# Fitting a nanobody to a strand edge and helical patch on 8-oxo-dGTP diphosphatase

This site posed a mixed chemical problem. A binder had to satisfy the backbone of an exposed β-strand, cover nonpolar side chains beside it, and accommodate charged residues on a neighbouring helix. The target was 8-oxo-dGTP diphosphatase from Lentisphaerota, possibly a single domain of it, and the binder was a 117-residue nanobody. All structures and binding changes described here were computational predictions, not observations.

Target sequence: MRKPIINVCGAVIRRGSKILICGRAPGTKLAGYKEFPGGKAEPGETLSECLRREIREELGTEIYTLDTAYQAWVELPDRIFHLHFIRSVIQDGAPEPSPQENQSMEWLETAELDSVNMLPADVGIAKLLAESARKTAES

Starting nanobody: QVQLVESGGGLVQSGDSLRLSCTASGRLSGLNSVGWYRQAPGKRRELVADITKDGIKIYADSVKGRFTISRDNTKDTVYLQMNSLKPEDTAVYYCNAKSLRKSKFYWGKGTQVTVSS

Folding the sequences together gives this model.
Amino acid sequence: MRKPIINVCGAVIRRGSKILICGRAPGTKLAGYKEFPGGKAEPGETLSECLRREIREELGTEIYTLDTAYQAWVELPDRIFHLHFIRSVIQDGAPEPSPQENQSMEWLETAELDSVNMLPADVGIAKLLAESARKTAES
Amino acid sequence: QVQLVESGGGLVQSGDSLRLSCTASGRLSGLNSVGWYRQAPGKRRELVADITKDGIKIYADSVKGRFTISRDNTKDTVYLQMNSLKPEDTAVYYCNAKSLRKSKFYWGKGTQVTVSS
Repeated sequence: MRKPIINVCGAVIRRGSKILICGRAPGTKLAGYKEFPGGKAEPGETLSECLRREIREELGTEIYTLDTAYQAWVELPDRIFHLHFIRSVIQDGAPEPSPQENQSMEWLETAELDSVNMLPADVGIAKLLAESARKTAES
Repeated sequence: QVQLVESGGGLVQSGDSLRLSCTASGRLSGLNSVGWYRQAPGKRRELVADITKDGIKIYADSVKGRFTISRDNTKDTVYLQMNSLKPEDTAVYYCNAKSLRKSKFYWGKGTQVTVSS
């Protein structure tokens, strides 16, 4: 049988040289890992709707979505995740992002993202962003 | 200290297959993930595929469906089967491994893959 494909979105939210990164709550399976905030799309949602909903739920703020910066595929024994990392901007006048689900939240230097303990699926975009930021800073 | 040695690169024609191997000098089973990155001239190094110690496979969008990553802990080797190769797959392919226990990343020296039209 074919494995179901589940769309997953992650938000790439920049503020100057930094990117908003979250960490799993203590006592959960993947505690200690860092990740881009987001989650699984629900039936009938666009990726933009999914990401706006997840950011409201997780961070209590509102975003605009722009373009997809990066895509990856995660093959599990029983399903496949198609990951979409989408450039996003916090709306003018929206509340400052604040953890709503007991997760950690940090604004981390983009140039240092490849030294952060990211979820395996998020490592590829983290390395790409870090290398790009370092290359721009050298110029 | 882990050393990673890539092999299997070469010059092939569009549509051909190649299999890359990455052999670890230490025990592969002690690494959290092992995978492949590639760098074409003038481009940033990008993830191609990665396999975690739990067997979860991660692919870049550009290679999904054409490349398959696999892991053999008895040989301390990770393989990348590359099918339906295209000229845009031309790059130096680097093996990369991550050890969370030691907070280290390890890189191989790379192997050249060239795909002619």

Numbering runs sequentially along each chain rather than following an antibody scheme.

In the starting model, the nanobody's CDR2 paired with the strand: Lys57 and Tyr59 made backbone hydrogen bonds to target Glu75 and Trp73, while binder Thr52, Ile56 and Ile58 covered nearby nonpolar surface. CDR3 reached target Tyr33, Asn117 and Lys127, and framework residues lay against both helix and strand. Each variant was built on, and compared with, the best design so far, called the incumbent.

## 1. p.Tyr59Phe and p.Asn96Trp

For p.Tyr59Phe with p.Asn96Trp, the predicted verdict was strongly destabilizing for binding. In CDR2, Phe59 made no lasting contact where Tyr59 had paired with the backbone of target Trp73. In CDR3, Asn96 had only grazed target Lys127, whereas Trp96 rested against target Glu57.

The nanobody had shifted, giving up framework contacts with target Gln71, Gly124 and Leu128. Phenylalanine can make the same backbone bonds as tyrosine, so the lost pairing probably reflected that movement, which either mutation could have caused.

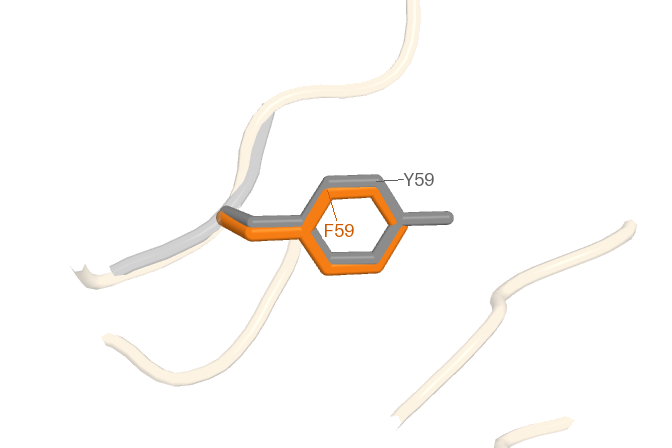
The p.Tyr59Phe site with the old binder laid onto the new pose, old side chain gray and new orange; target residues, blue in close-ups, are too distant to appear here. Only one of the repeated predictions is pictured each time, with dashes for its possible hydrogen bonds; the text counts only contacts that most of the models share.

## 2. p.Lys57Arg and p.Leu100Ile

Together, p.Lys57Arg and p.Leu100Ile were expected to lower affinity. Arg57 kept the backbone bond to target Glu75 and added a salt bridge with it. In CDR3, Ile100 retained leucine's contact with target Tyr33 and also reached target Asn117. These apparent gains did not explain the decline, and the starting design remained the incumbent.

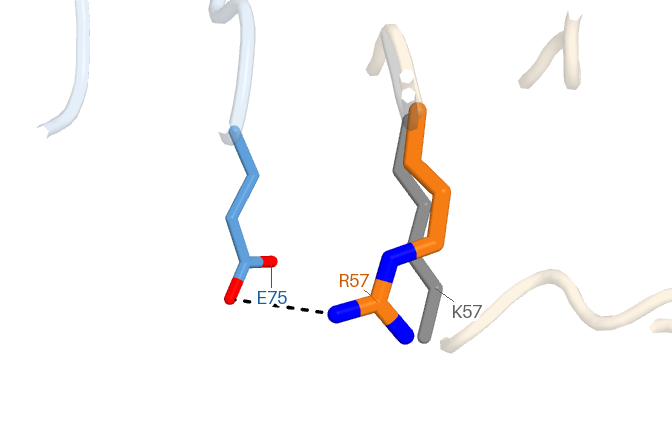
The p.Lys57Arg site beside target Glu75.

## 3. p.Lys57Arg and p.Phe105Tyr

In silico, the affinity of the variant carrying p.Lys57Arg and p.Phe105Tyr declined relative to the incumbent. This time Arg57 simply kept the backbone bond to target Glu75. In CDR3, Tyr105 lay against target Lys127 as phenylalanine had, and its new hydroxyl found no hydrogen-bond partner on the target. The contacts offered no clear cause for the loss.

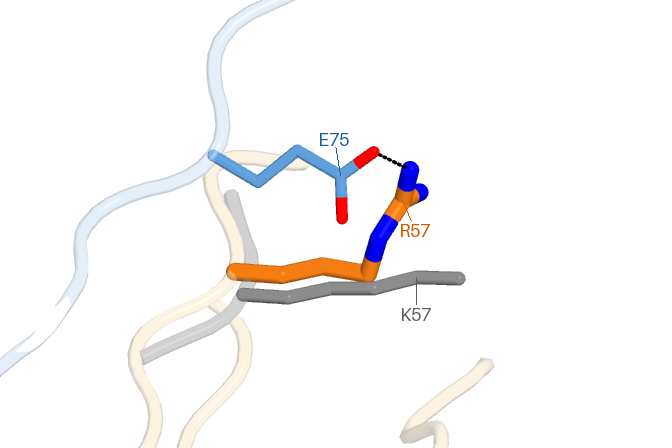
The p.Lys57Arg mutation in this variant, with target Glu75.

## 4. p.Thr52Ile and p.Lys98Ala

Combining p.Thr52Ile with p.Lys98Ala probably impaired binding, by a large predicted margin. Binder Thr52 had rested on target Pro120, and Lys98 in CDR3 had hydrogen-bonded to target Asn117. The variant could not be placed reliably on the target. Alanine has no side-chain donor to replace lysine's, and isoleucine may have crowded the proline, but the two effects could not be separated.

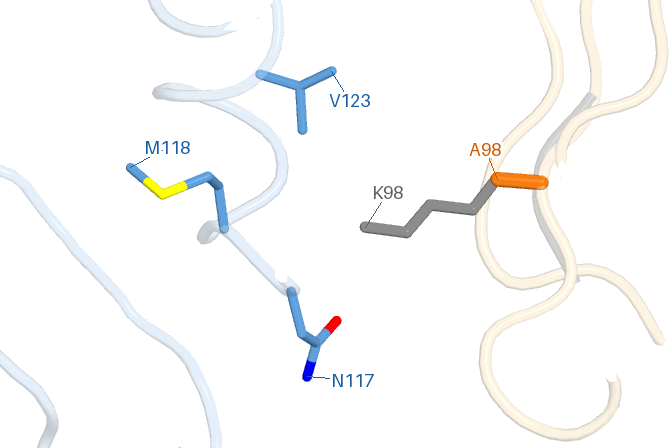
The p.Lys98Ala site laid onto the earlier pose, with target Asn117, Met118 and Val123.

## 5. p.Ile58Asp and p.Phe105Leu

In the calculations, p.Ile58Asp with p.Phe105Leu appeared to compromise binding severely. No dependable bound arrangement emerged. Binder Ile58 had sat against target Val74, Pro120 and Ala121, spanning strand and helix. A carboxylate there would presumably shed water without gaining a compensating charge. The smaller Leu105 might also have covered target Lys127 less well than the aromatic ring had.

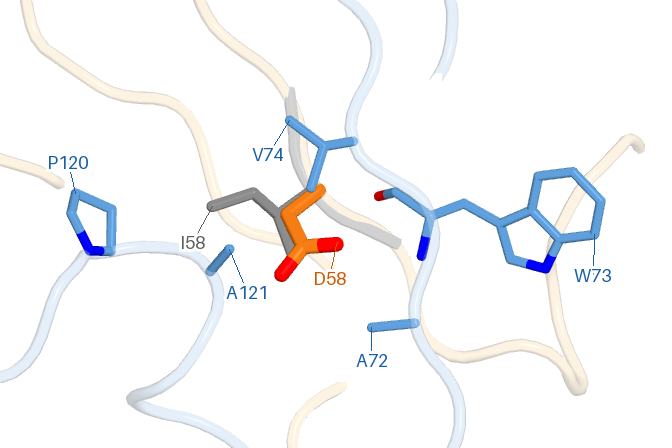
The p.Ile58Asp site laid onto the earlier pose, near target Val74, Pro120 and Ala121.

## 6. p.Asn32Asp and p.Lys98Arg

Once p.Asn32Asp and p.Lys98Arg were made, the modelled interaction was strengthened. Arg98 preserved lysine's hydrogen bond to target Asn117 and added one to the backbone of target Met118. Arginine reaches farther and donates hydrogen bonds in several directions, which plausibly suited this loop.

Position 32, in CDR1, had no persistent target contact as either asparagine or aspartate, although an indirect contribution remained possible. Both mutations were carried into the new incumbent.

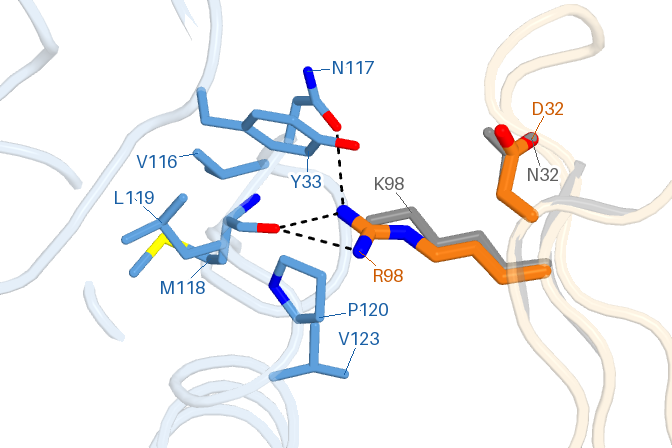
The p.Lys98Arg and p.Asn32Asp sites, with target residues including Asn117, Met118 and Val123.

## 7. p.Leu100Val and p.Phe105Asp

The computed verdict on p.Leu100Val with p.Phe105Asp was stabilizing for binding. In the incumbent, Phe105 had lain against target Val123 and Lys127. Asp105 instead formed a salt bridge with that lysine, engaging its charged tip. Val100 rested on target Asn117, where leucine had contacted target Tyr33.

Binder Arg98 also adjusted, losing its bond to the target Met118 backbone and settling against Val123. Charge pairing was an attractive explanation for the gain, but CDR3 had changed in several places at once. Both mutations joined the incumbent.

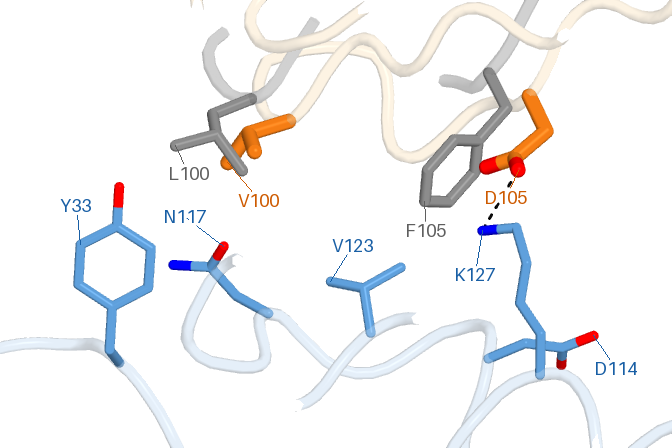
The p.Phe105Asp and p.Leu100Val sites, with target Tyr33, Asp114, Asn117, Val123 and Lys127.

## 8. p.Ile58Val and p.Arg98Gly

The pair p.Ile58Val and p.Arg98Gly was expected to lower affinity sharply, and no trustworthy pose was found. Valine offered one carbon fewer to the patch of target Val74, Pro120 and Ala121. Glycine removed the side chain that had covered target Val123 and may have loosened CDR3. With both loops trimmed together, neither mutation could be blamed alone.

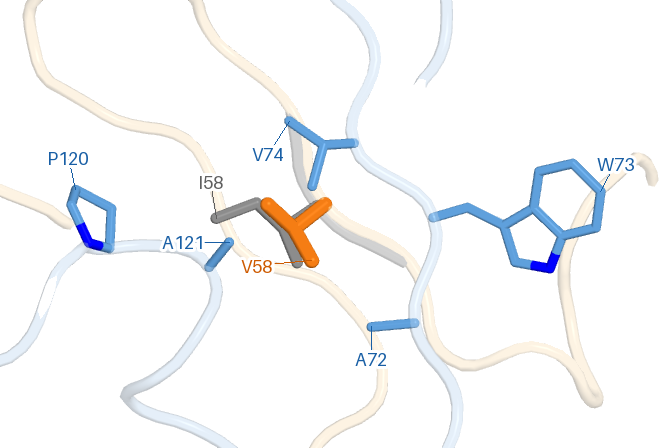
The p.Ile58Val site laid onto the earlier pose, near target Val74, Pro120 and Ala121.

## 9. p.Lys57Arg

With p.Lys57Arg alone, computed affinity was on par with the incumbent, which stayed in place. Both residues bonded to target Glu75 through the backbone, an interaction that needs no particular side chain.

This suggested that p.Leu100Ile and p.Phe105Tyr had been the costly mutations in variants 2 and 3, though those were built on an earlier incumbent.

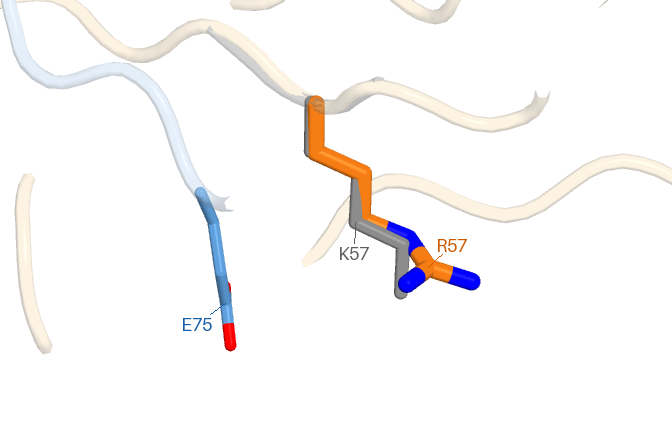
The lone p.Lys57Arg mutation next to target Glu75.

## 10. p.Ile56Thr

Going by the prediction, p.Ile56Thr probably impaired binding severely. Ile56 in CDR2 had packed against target Leu76 on the strand, and the variant had no reliable placement. Threonine keeps isoleucine's β-branching but is smaller and carries a hydroxyl. Because this mutation stood alone, it was good evidence that the position mattered, most likely for its nonpolar contact beside the paired backbones.

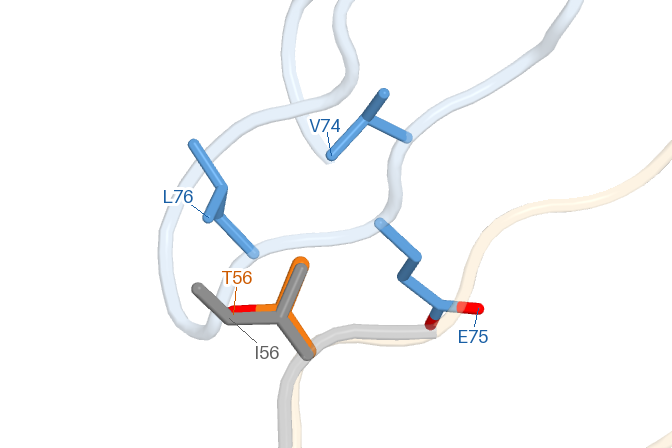
The p.Ile56Thr site laid onto the earlier pose, with target Val74, Glu75 and Leu76.

## 11. p.Ile56Val and p.Asp105His

In the model, p.Ile56Val with p.Asp105His appeared to compromise binding. Val56 still touched target Leu76, though with a smaller side chain. His105 replaced the salt bridge to target Lys127 with a hydrogen bond and packing, and binder Arg98 regained its bond to the target Met118 backbone. Those additions seemingly failed to make up for the lost charge pair, the reduced nonpolar bulk, or both.

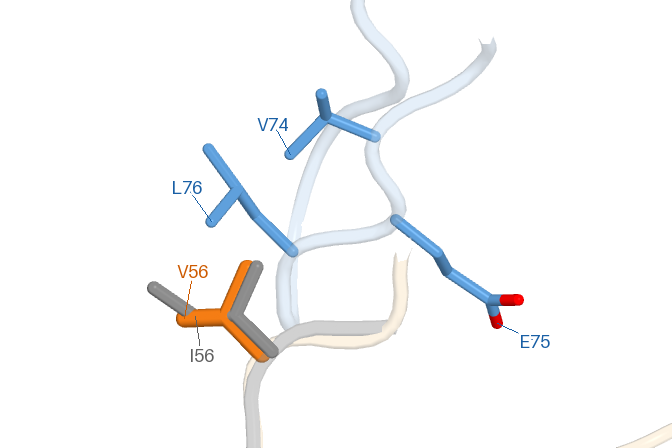
The p.Ile56Val site with target Val74, Glu75 and Leu76.

## 12. p.Thr52Glu and p.Asp105Tyr

Once p.Thr52Glu and p.Asp105Tyr were introduced, the predicted interaction was badly undermined. Glu52 still met target Pro120, but brought a charge beside a nonpolar ring. Tyr105 lay against target Lys127 without the salt bridge. Binder Arg98 and Val100 also lost their packing against target Val123 and Asn117, respectively, so the damage seemed to spread beyond the mutated positions.

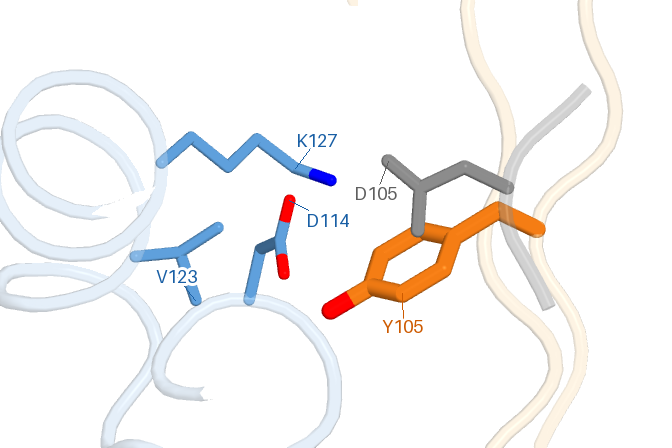
The p.Asp105Tyr site with target Asp114, Val123 and Lys127.

## 13. p.Ile56Arg and p.Asp105Glu

For p.Ile56Arg with p.Asp105Glu, the modelled verdict was strongly destabilizing for binding, and the bound geometry was too uncertain to read. Arginine put a long, charged side chain where isoleucine had met target Leu76, a likely mismatch given the threonine result. Glu105 kept the negative charge that had paired with target Lys127, but whether its extra length was tolerable remained unknown.

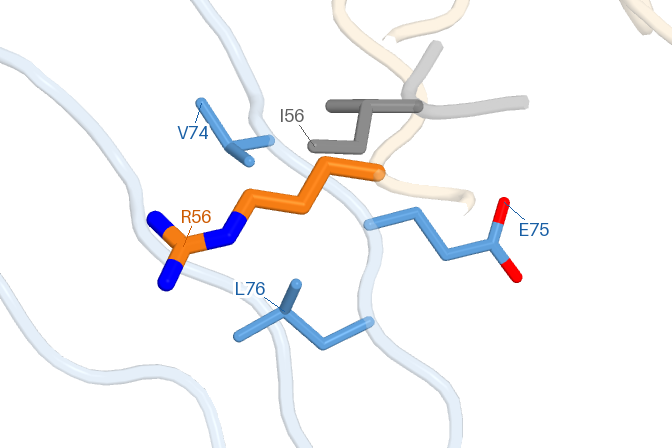
The p.Ile56Arg site laid onto the earlier pose, with target Val74, Glu75 and Leu76.

## 14. p.Arg98Lys and p.Asp105His

Making p.Arg98Lys and p.Asp105His in the binder was expected to lower affinity. Lys98 hydrogen-bonded to target Asn117 in place of arginine's packing against target Val123. His105 only brushed target Asp114 and Lys127, with no salt bridge. Histidine, which is mostly uncharged at neutral pH, had now appeared in two declining variants. That fitted a preference for aspartate without isolating it.

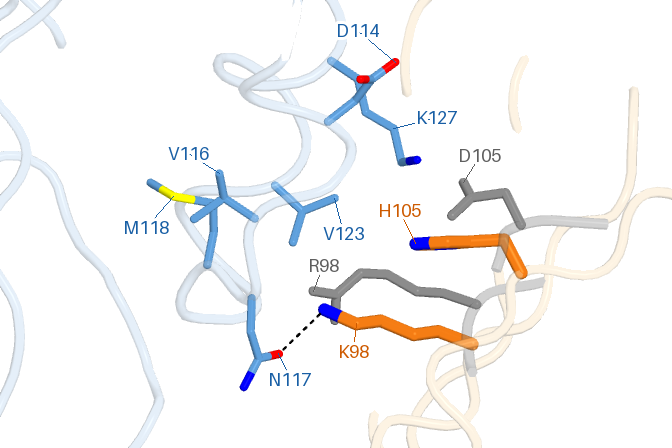
The p.Arg98Lys and p.Asp105His sites, with target residues including Asp114, Asn117, Val123 and Lys127.

## 15. p.Ile58Met and p.Val100Thr

In silico, affinity with p.Ile58Met and p.Val100Thr fell far below the incumbent's. Met58 kept contact with target Val74 and Ala121 but traded Pro120 for Ala72. Thr100 merely skimmed target Tyr33 and Asn117, where valine had sat against the latter. The flexible methionine may have fitted poorly despite being nonpolar, or threonine's hydroxyl may have disfavored the loop contact.

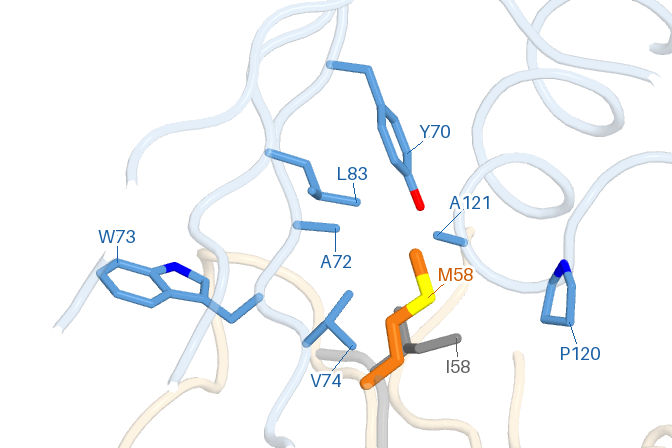
The p.Ile58Met site, with target residues including Ala72, Val74, Pro120 and Ala121.

## 16. p.Ile58Trp

On its own, p.Ile58Trp probably impaired binding, and the predicted loss was large. No credible pose was obtained. The indole was presumably too bulky for the space isoleucine had occupied among target Val74, Pro120 and Ala121. Along with the paired aspartate, valine and methionine variants, this suggested that shape mattered here as well as hydrophobicity.

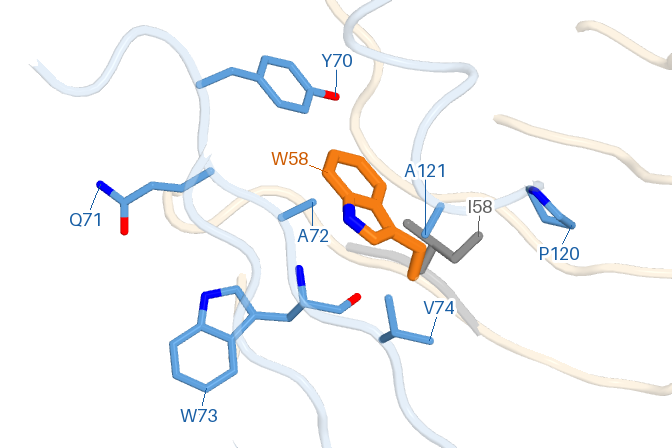
The p.Ile58Trp site laid onto the earlier pose, near target Trp73, Val74, Pro120 and Ala121.

## 17. p.Arg101Ser

In the calculations, p.Arg101Ser appeared to boost binding, and it was kept. Neither arginine nor serine at this CDR3 position made a lasting target contact, so the contacts did not explain the gain. Removing a bulky, positive side chain might have changed the loop's conformational preferences or its long-range electrostatics.

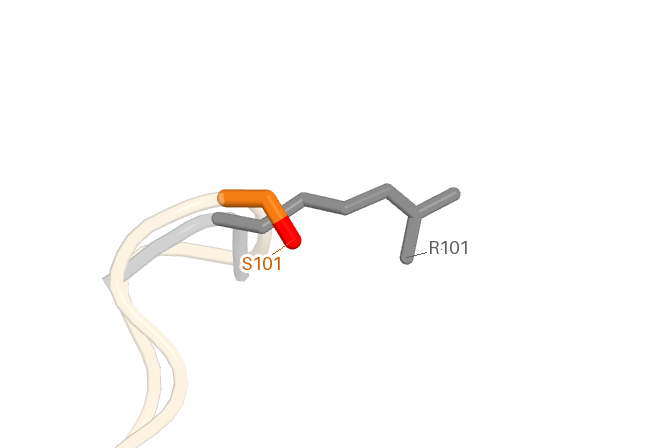
The p.Arg101Ser site, with no target residue near enough to be drawn.

## What the predictions favored

Variant 17 was the best design overall, with predicted binding far better than the start and a confidently modelled interface. It carried p.Asn32Asp, p.Lys98Arg, p.Leu100Val, p.Arg101Ser and p.Phe105Asp.

Final nanobody: QVQLVESGGGLVQSGDSLRLSCTASGRLSGLDSVGWYRQAPGKRRELVADITKDGIKIYADSVKGRFTISRDNTKDTVYLQMNSLKPEDTAVYYCNARSVSKSKDYWGKGTQVTVSS

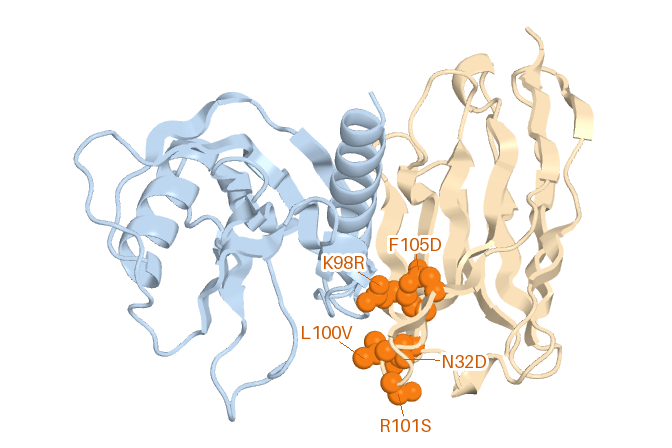
The whole final complex, with the target pale blue, the binder pale orange, and side chains that differ from the start as orange spheres.

Along the strand, the predictions favored the original CDR2. Binder positions 57 and 59 supplied backbone pairing, with either lysine or arginine acceptable at 57. The preferred side chains were Ile56 against target Leu76, Ile58 against target Val74 and Pro120, and the small, uncharged Thr52 against that same proline. Single mutations supported both isoleucines.

The unchanged framework carried much of the remaining interface. On the helix, binder Tyr37 met target Lys127, Leu47 met target Gly124, Arg44 met target Leu128 and Ser132, and Arg45 formed a salt bridge with target Glu131. On the strand, binder Asp61 and Lys64 engaged target Trp73.

In CDR3, the predictions favored a long Arg98 against target Val123, a compact nonpolar Val100 against target Asn117, and an acidic Asp105 opposite target Lys127. These preferences, like that for binder Asp32, came from paired mutations, whereas serine over arginine at 101 was tested alone.

The models argued against polar residues at binder position 56, changes of size or charge at 58, cutting 98 down to alanine or glycine, and giving up the charge pair at 105.